The target was a YueH-like protein from Bacillaceae, possibly a single domain of it. Its binding site was mostly helical, with a small contribution from strands, and mixed nonpolar side chains with acidic and basic ones. The binder was an antibody Fv, made of heavy and light variable domains. All structures and outcomes described here come from computational prediction, and no affinity was measured.

Target sequence: MKTRKSVVDGHELKIFLHENKKEELVLIAIPELEWSYALTYEEISNDFALLTESRMKERGIDSHEAAGFALRLLQWIREM

Starting antibody: VH: QVQLVQSGAEVKKPGASVKVSCKASGYTLTGIFIHWVRQAPGQGLEWMGRIVLDDGETKYAPRLQDRVTMTRDTSTSTVYMELSSLRSEDTAVYYCARDGLRDITLEYWGQGTTVTVSS VL: DVVMTQSPLSLPVTLGQPASISCKSSQSLVDHLGFTFLNWFQQRPGQSPRRLIYEGSKRDSGVPDRFSGSGSGTDFTLKISRVEAEDVGVYYCMQDTLESATFGQGTRLEIK

Co-folded model of the target and the binder:
């Protein structure tokens, strides 16, 4: 399990990442946003960044910062 | 729109250090990489490293990692690249560039900063 | 260290003819999630570089459709279907693993 921290539009976020390579899944938990997802590799490689951005905008996060964070989150997933 | 404006040209002697700035304007950069790329006269592009503006995380090219330091100042949306122990082969144009994915294109390169190292 | 090898290094082309530039990497640029770490850049004389292609085959906004990227694994190609005078410059492939990035040597495109 990997833990990351970020400040996005004034929100302090702790991000928990876990990859299950056998099942080809990534678990993402962001408690401050009340989020958890289990995503397949196919879901990550498709519109994951757009989905993440949309969910952050639902929480009132500025759209530009949401897009930037979605990109950063994808990069962290790829580093695993 | 988004612009990357770099500091002015520098002339340095061997053994000195240089610090080049790159100021991003237009909006706050969250989760975006700022890359540094240099180009010696008549040569190709050499990636030096990158920094994430919002958390300051860095990765450096292995050939330069003992001499390069990248920092940022989030209050001014500015990143810095410092190269120490300069040699004549460090004479180059130094570019900063922003990495984007969706509708944000990587057309945002700085204008370049010429650093000349001569005795 | 990922080594990026371009060919040819010099490419004289007659206006209106196609051009093709090869880029080969020392290791696969497709990760276990299916992402391709290959980009193409253009540098016109006296200008900063400009990204043309990302993720192996996706064109950046504003890039003419005469430019296309293809390939997989370790072998990638940039094609210009019909060369125009504004295409003069140096073309670079770049791998972009999150540990490091590496440019190819560049291919100088000239009109003959």
């Amino acid at each position: 399990m990997k833990t990351r921290k970020s400040v996005v539009d004034g929100h302090e976020l702790k991000i928990f990442l876990h990859e299950n390579k056998k099942e080809e899944l990534v678990l993402i938990a962001i408690p401050e946003l009340e989020w958890s997802y289990a995503l397949t590799y196919e879901e990550i490689s498709n519109d994951f960044a757009l989905l993440t951005e949309s969910r952050m905008k639902e929480r009132g996060i500025d759209s530009h910062e949401a897009a930037g964070f979605a990109l950063r989150l994808l990069q962290w997933i790829r580093e695993m | 729109q988004v612009q990357l404006v770099q500091s002015g040209a520098e002339v340095k002697k061997p053994g000195a250090s240089v610090k080049v700035s790159c100021k991003a304007s237009g909006y706050t950069l969250t989760g975006i990489f700022i890359h540094w790329v240099r180009q010696a006269p008549g040569q190709g592009l050499e990636w030096m490293g990158r920094i994430v503006l919002d958390d300051g995380e860095t990765k450096y090219a292995p050939r330069l990692q003992d001499r390069v330091t990248m920092t940022r100042d989030t209050s001014t949306s500015t990143v810095y690249m410092e190269l120490s122990s300069l040699r004549s082969e460090d004479t180059a144009v130094y570019y900063c560039a922003r990495d984007g994915l969706r509708d944000i294109t990587l057309e945002y390169w700085g204008q370049g900063t010429t650093v000349t190292v001569s005795s | 260290d990922v080594v990026m090898t371009q060919s040819p290094l010099s490419l004289p082309v007659t206006l209106g003819q196609p051009a093709s530039i090869s880029c080969k990497s020392s290791q696969s640029l497709v990760d276990h999630l299916g992402f391709t770490f290959l980009n193409w850049f253009q540098q016109r004389p006296g200008q900063s570089p400009r990204r043309l292609i990302y993720e192996g085959s996706k064109r950046d906004s504003g890039v003419p459709d005469r430019f296309s990227g293809s390939g997989s694994g370790t072998d990638f190609t940039l094609k210009i279907s019909r060369v125009e005078a504004e295409d003069v410059g140096v073309y670079y492939c770049m791998q972009d693993t999150l540990e490091s990035a590496t440019f190819g040597q560049g291919t100088r495109l000239e009109i003959k």

Residues are numbered sequentially along each chain, rather than by an antibody convention. Antibody residues are marked heavy or light, and residues with neither label belong to the target.

In the starting model, heavy D55 and heavy E57 formed salt bridges with target R72, while heavy F33 and heavy V52 rested against the same arginine. Heavy R102 paired with E53, and heavy T30 hydrogen-bonded to E65. The light chain gathered around R78 and reached toward Y41, I44 and I77, mainly through its CDR-L1 loop.

The first round made light F35->Y in CDR-L1, and predicted binding was weaker. The phenylalanine had lain against target I44, S45, L74 and R78. The tyrosine variant could not be placed reliably on the target, so there were no new contacts to compare. Tyrosine adds only a hydroxyl, but burying a polar group without a partner is costly, and that may have been the difficulty beside I44 and L74. The starting design was kept.

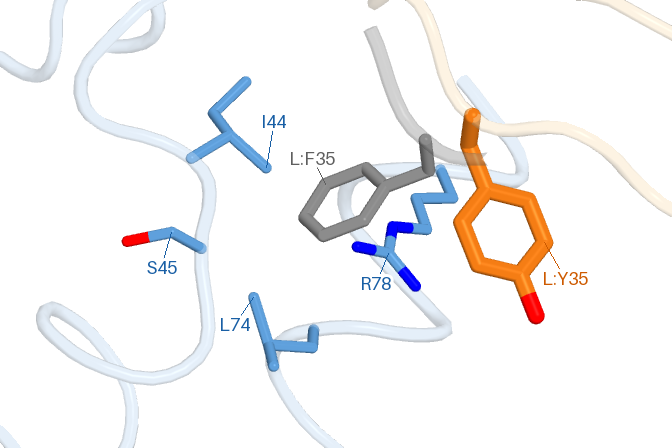
Light F35->Y with target I44, S45, L74 and R78, showing the old side chain in gray, the new one in orange and target residues in blue. In every panel, a dashed line is a polar contact in that particular model; the text follows the consensus of the predictions, so the two can differ.

Round two combined heavy L101->E/light G56->A, a pair predicted to be tolerated. Heavy L101 in CDR-H3 had touched target L71, whereas glutamate, a poor match for a nonpolar partner, found no lasting contact. Light position 56 in CDR-L2 had no stable contact with either side chain. The lost leucine contact therefore seemed to matter little, although the mutations were not tested separately. Neither was carried forward.

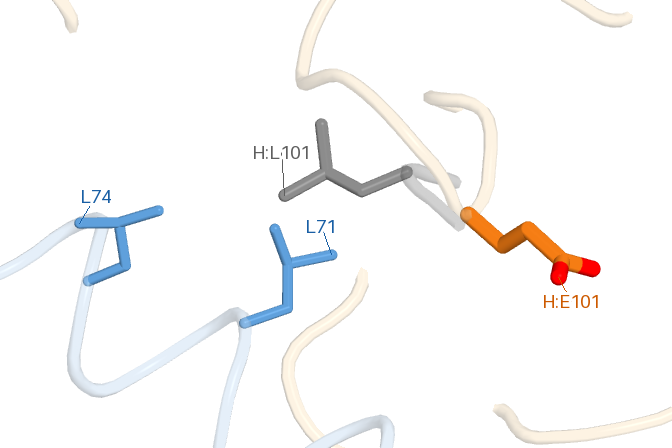
Heavy L101->E with target L71 and L74.

In round three, heavy D54->Y in CDR-H2 was disfavored by the calculation. The aspartate had only grazed target S6, and the variant gave no dependable bound arrangement. So faint a contact does not explain the result. A large ring may have been hard to accommodate, or the negative charge may have been useful in a loop facing R72. The aspartate stayed.

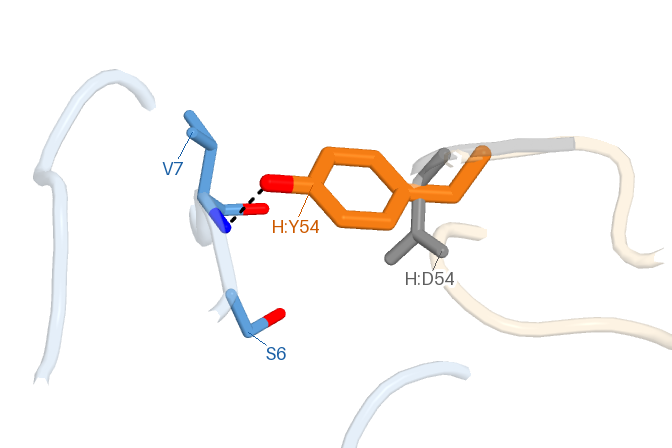
Heavy D54->Y with target S6 and V7.

Round four introduced light L33->F/light L98->P, and predicted affinity rose. In CDR-L1, light L33 had contacted target Y41, I77 and R78. The phenylalanine kept Y41 and I77, gave up R78, and reached E19, V26 and I44, while its backbone hydrogen-bonded to S45. A broad, flat ring plausibly covered this largely nonpolar patch more fully than leucine could.

In CDR-L3, light P98 retained the leucine's contacts with R78 and E79 but not Q75. Proline restricts the backbone and may have steadied the loop. Elsewhere, heavy I104 came against L71. The gain could not be assigned to either mutation alone, and both entered the best design so far.

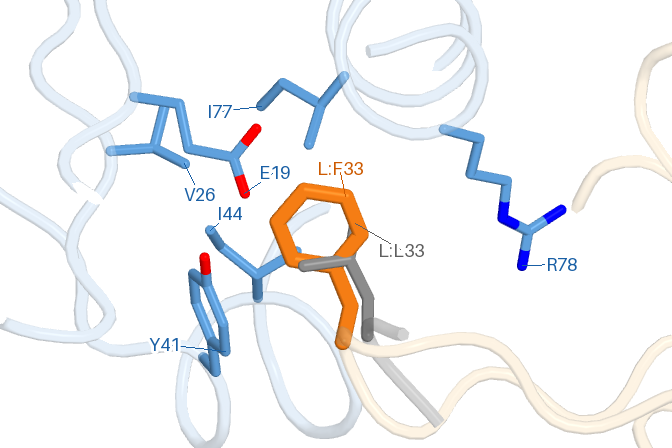
Light L33->F with target E19, V26, Y41, I44, I77 and R78.

Heavy I104->L, in round five, was predicted to be advantageous. At this CDR-H3 position, isoleucine had met only target L71, while leucine extended along the helix to L74, Q75 and R78 as well. A salt bridge also appeared between heavy K59 and E79. Isoleucine and leucine are the same size, but leucine branches one carbon farther from the backbone, so the benefit probably came from a better match of shape. The mutation was carried forward.

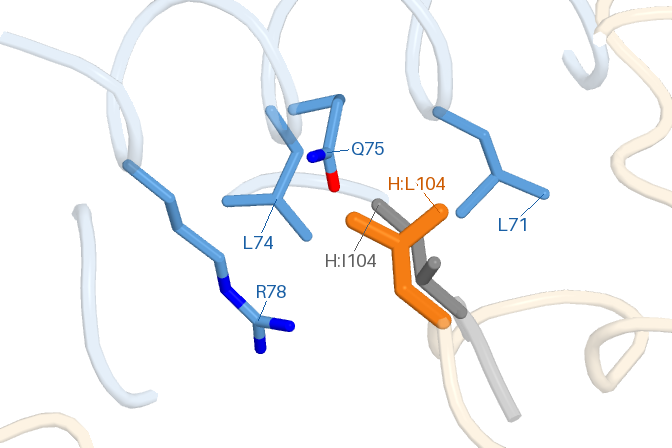
Heavy I104->L with target L71, L74, Q75 and R78.

Round six tested heavy D99->N, which outperformed the best design so far in silico. This CDR-H3 residue only brushed target L71 before and after, and the contacts that changed lay elsewhere. Heavy T28 gained a hydrogen bond to E65 and heavy T30 settled against G68 and F69, while heavy K59 lost its bridge to E79. Asparagine removes a charge while keeping nearly the same shape, which may have altered how the neighboring loops sat on the target. That explanation remained uncertain, but the asparagine was adopted.

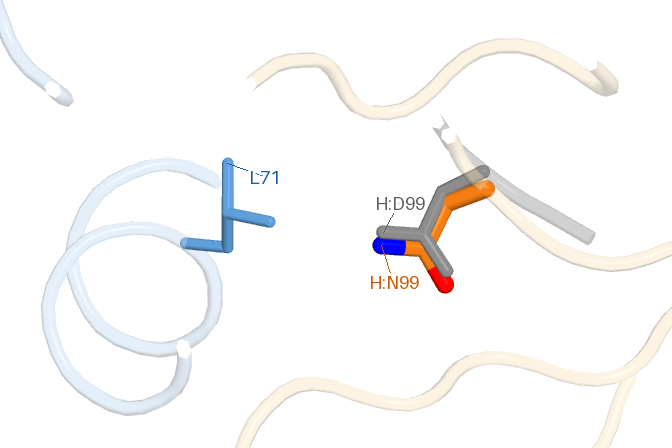
Heavy D99->N with target L71.

With heavy G100->I/light F33->Y in round seven, predicted affinity fell sharply. Heavy position 100 in CDR-H3 stayed in marginal contact with target L71. Light Y33 preserved most of the phenylalanine's packing and added hydrogen bonds to E19 and the backbone of I77. Light F35 gained contact with I44 and L74, while light H32 stopped packing against E19.

These contacts did not account for so large a decline. A branched residue in place of flexible glycine could have strained CDR-H3, or burying the tyrosine hydroxyl could have cost more than its bonds repaid. Extra hydrogen bonds in a model were evidently no guarantee of improvement, and both mutations were dropped.

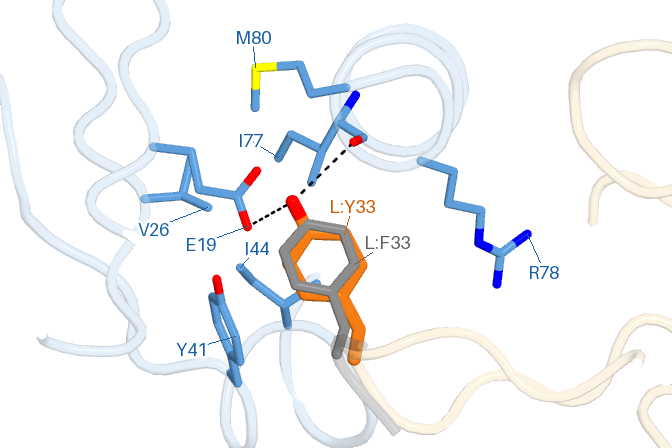
Light F33->Y with target E19, V26, Y41, I44, I77, R78 and M80.

Round eight, heavy V52->I in CDR-H2, left predicted binding about the same. Both side chains leaned on target R72. Around them, heavy D54 replaced heavy E57 as a salt-bridge partner for that arginine, heavy K59 paired with E79 again, and heavy T28 lost its hydrogen bond to E65. The extra carbon seemed to fit, with polar contacts exchanged for no net benefit. Valine was retained.

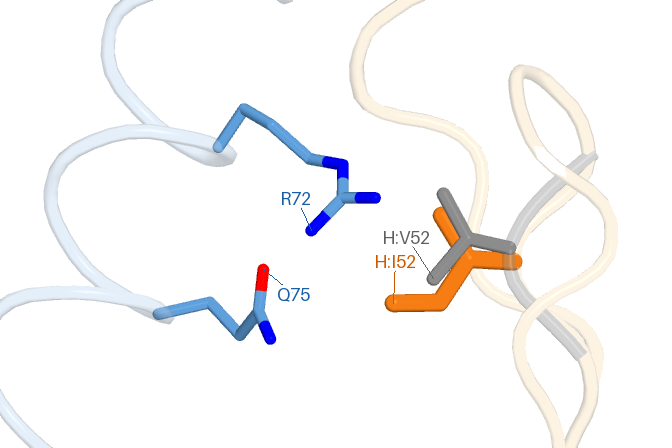
Heavy V52->I with target R72 and Q75.

In round nine, heavy R50->H was predicted to be tolerated. The CDR-H2 arginine had formed a salt bridge with target E79, whereas the shorter, usually neutral histidine made no persistent contact. Heavy K59 took up a bridge to E79 in this variant, so one positive side chain may have stood in for another. The best design so far was unchanged.

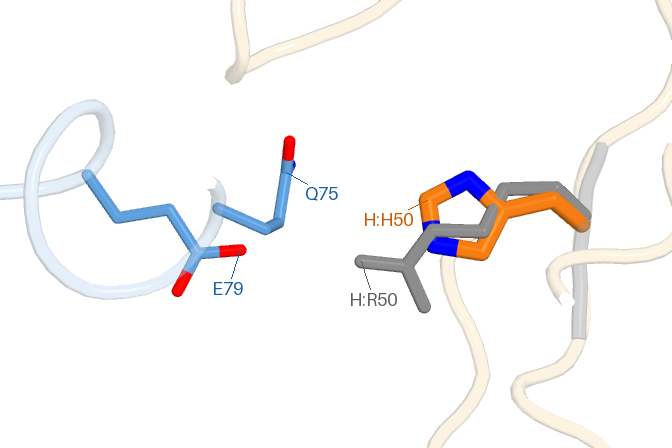
Heavy R50->H with target Q75 and E79.

Round ten paired heavy T28->N/heavy D103->Y, and the variant underperformed in silico. In CDR-H1, heavy T28 had touched target H64 and hydrogen-bonded to E65, while asparagine merely rested against E65. Heavy position 103 in CDR-H3 only skimmed L71 with either residue, but its neighbor heavy R102 lost contact with L50. Exchanging a small acid for a bulky ring may have disturbed that loop, although the pairing left the cause unresolved. Neither mutation was kept.

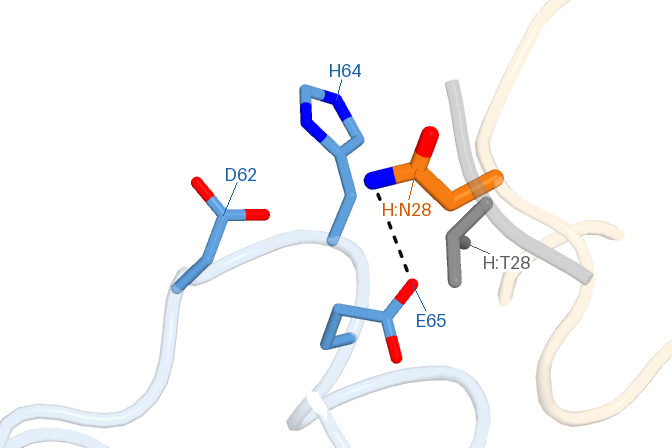
Heavy T28->N with target D62, H64 and E65.

Heavy T28->Y, made alone in round eleven, had no appreciable effect on predicted affinity. The tyrosine lay against target H64 and E65 without the threonine's hydrogen bond, and heavy Y27 lost its contact with H64. This suggested that the position had room for a large side chain and that the hydrogen bond was replaceable. With nothing gained, threonine stayed.

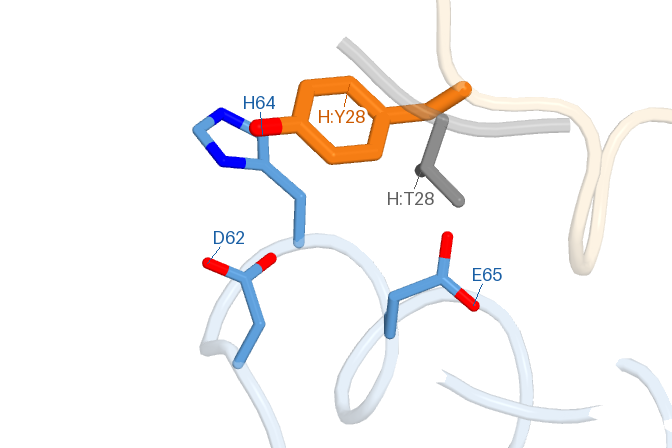
Heavy T28->Y with target D62, H64 and E65.

Round twelve tried heavy L104->W, which was predicted to be damaging. Tryptophan touched the same target residues as leucine: L71, L74, Q75 and R78. Packing was lost elsewhere, however, between heavy Y27 and H64, heavy R102 and L50, and light H32 and E19. The large indole may have propped the two surfaces apart. Together with the isoleucine result, this pointed to a position sensitive to both size and shape, and leucine was kept.

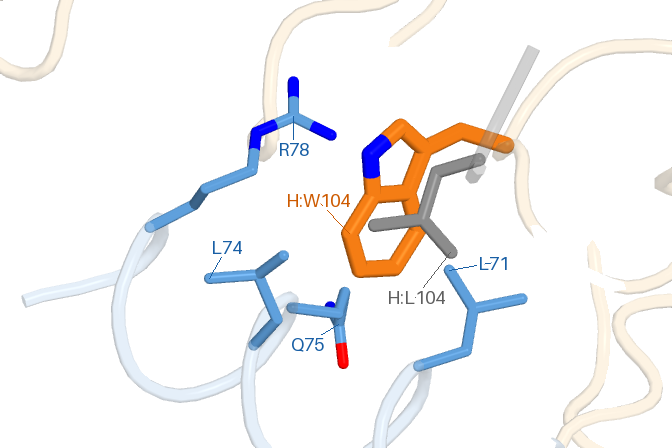
Heavy L104->W with target L71, L74, Q75 and R78.

In round thirteen, heavy K59->T/light F35->L was neutral in the calculation. Heavy K59 in CDR-H2 had scarcely reached target E79 in the best design so far, and threonine had no stable partner. Light F35 had by now been resting only on R78, and leucine kept that contact while adding I44 and S45. An aromatic ring thus appeared unnecessary there. Given the earlier tyrosine result, nonpolar character may have mattered more, though the backgrounds differed. The pair was not adopted.

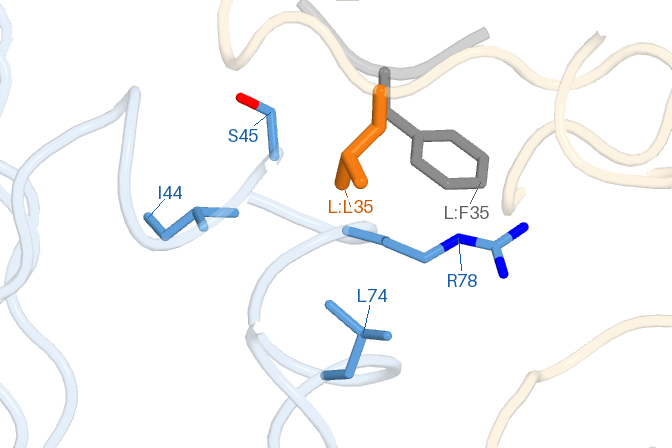
Light F35->L with target I44, S45, L74 and R78.

Round fourteen made heavy Y27->L in CDR-H1, and predicted affinity held level. The tyrosine had lain against target H64, while the smaller leucine made no consistent contact. The meeting of the two rings apparently contributed little. The best design so far kept its tyrosine.

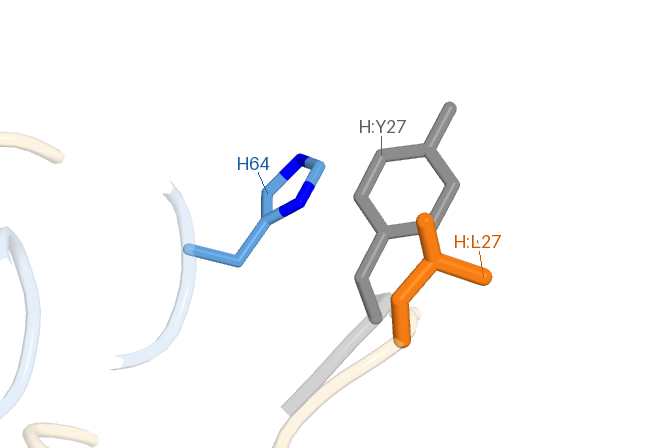
Heavy Y27->L with target H64.

Heavy T28->I, in round fifteen, was predicted to be tolerated. Isoleucine shares threonine's branched shape but lacks its hydroxyl, and it kept contact with target H64 while losing the hydrogen bond to E65. Heavy Y27 also parted from H64. As with tyrosine at heavy position 28, these losses seemed to cost little. The mutation was not carried forward.

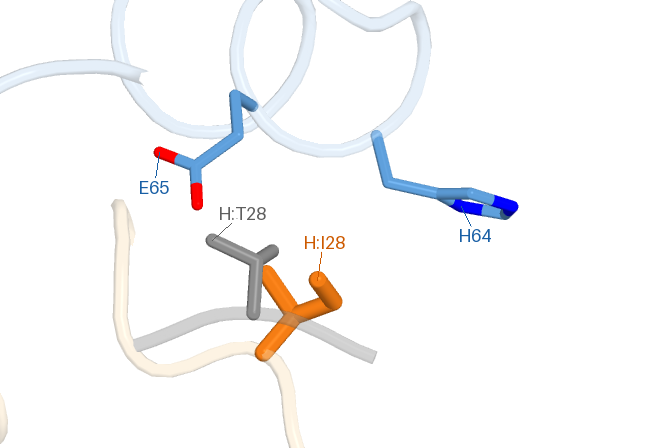
Heavy T28->I with target H64 and E65.

Round sixteen tested heavy Y27->H, with predicted binding essentially unchanged. Histidine did not maintain the contact with target H64, and heavy T28 lost its hydrogen bond to E65. This agreed with the leucine variant in suggesting that this end of CDR-H1 bore little of the load. Tyrosine was again retained.

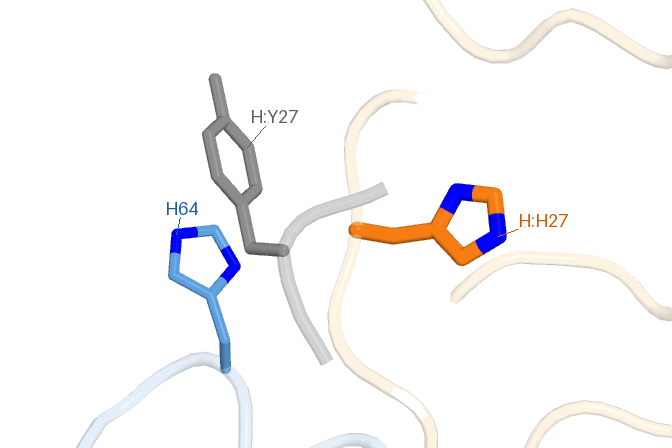
Heavy Y27->H with target H64.

The best design overall was the one reached in round six, carrying heavy D99->N/heavy I104->L/light L33->F/light L98->P. It was strongly favored over the start by the calculation, and its interface was predicted with confidence.

Final antibody: VH: QVQLVQSGAEVKKPGASVKVSCKASGYTLTGIFIHWVRQAPGQGLEWMGRIVLDDGETKYAPRLQDRVTMTRDTSTSTVYMELSSLRSEDTAVYYCARNGLRDLTLEYWGQGTTVTVSS VL: DVVMTQSPLSLPVTLGQPASISCKSSQSLVDHFGFTFLNWFQQRPGQSPRRLIYEGSKRDSGVPDRFSGSGSGTDFTLKISRVEAEDVGVYYCMQDTPESATFGQGTRLEIK

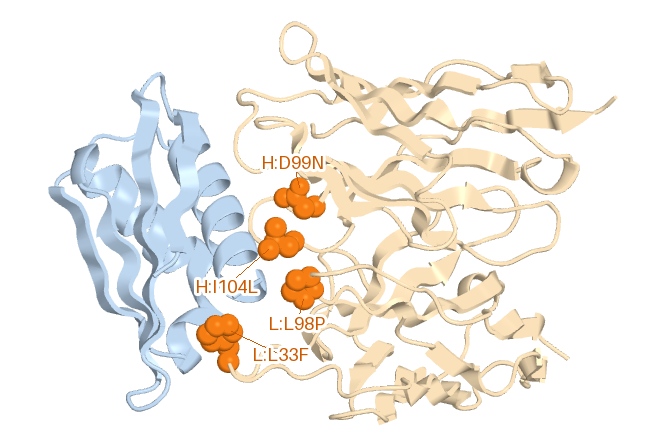
The whole final complex, with the target in pale blue, the antibody in pale orange and the side chains that differ from the start as orange spheres.

Against this target, the predictions favored well-fitted nonpolar side chains in two places. The clearest was leucine at heavy 104, lying along L71, L74, Q75 and R78, where both isoleucine and tryptophan fared worse. The other was phenylalanine at light 33, covering V26, Y41, I44 and I77, which was favored jointly with proline at light 98 beside R78 and E79. Neutral asparagine was preferred to aspartate at heavy 99, apparently through an indirect effect. Around these positions, the favored model matched charge with charge, placing heavy D55 and heavy E57 at R72, heavy R102 at E53 and heavy R50 at E79. Of those residues, only heavy R50 was mutated, and it appeared replaceable when heavy K59 could reach E79.

The calculations allowed latitude at heavy 27 and 28, accepted valine or isoleucine at heavy 52, and were consistent with phenylalanine or leucine at light 35. They argued against tyrosine at light 35 or heavy 54 and excess bulk at heavy 104. They also disfavored heavy T28->N/heavy D103->Y and, most strongly, heavy G100->I/light F33->Y, each judged only as a pair.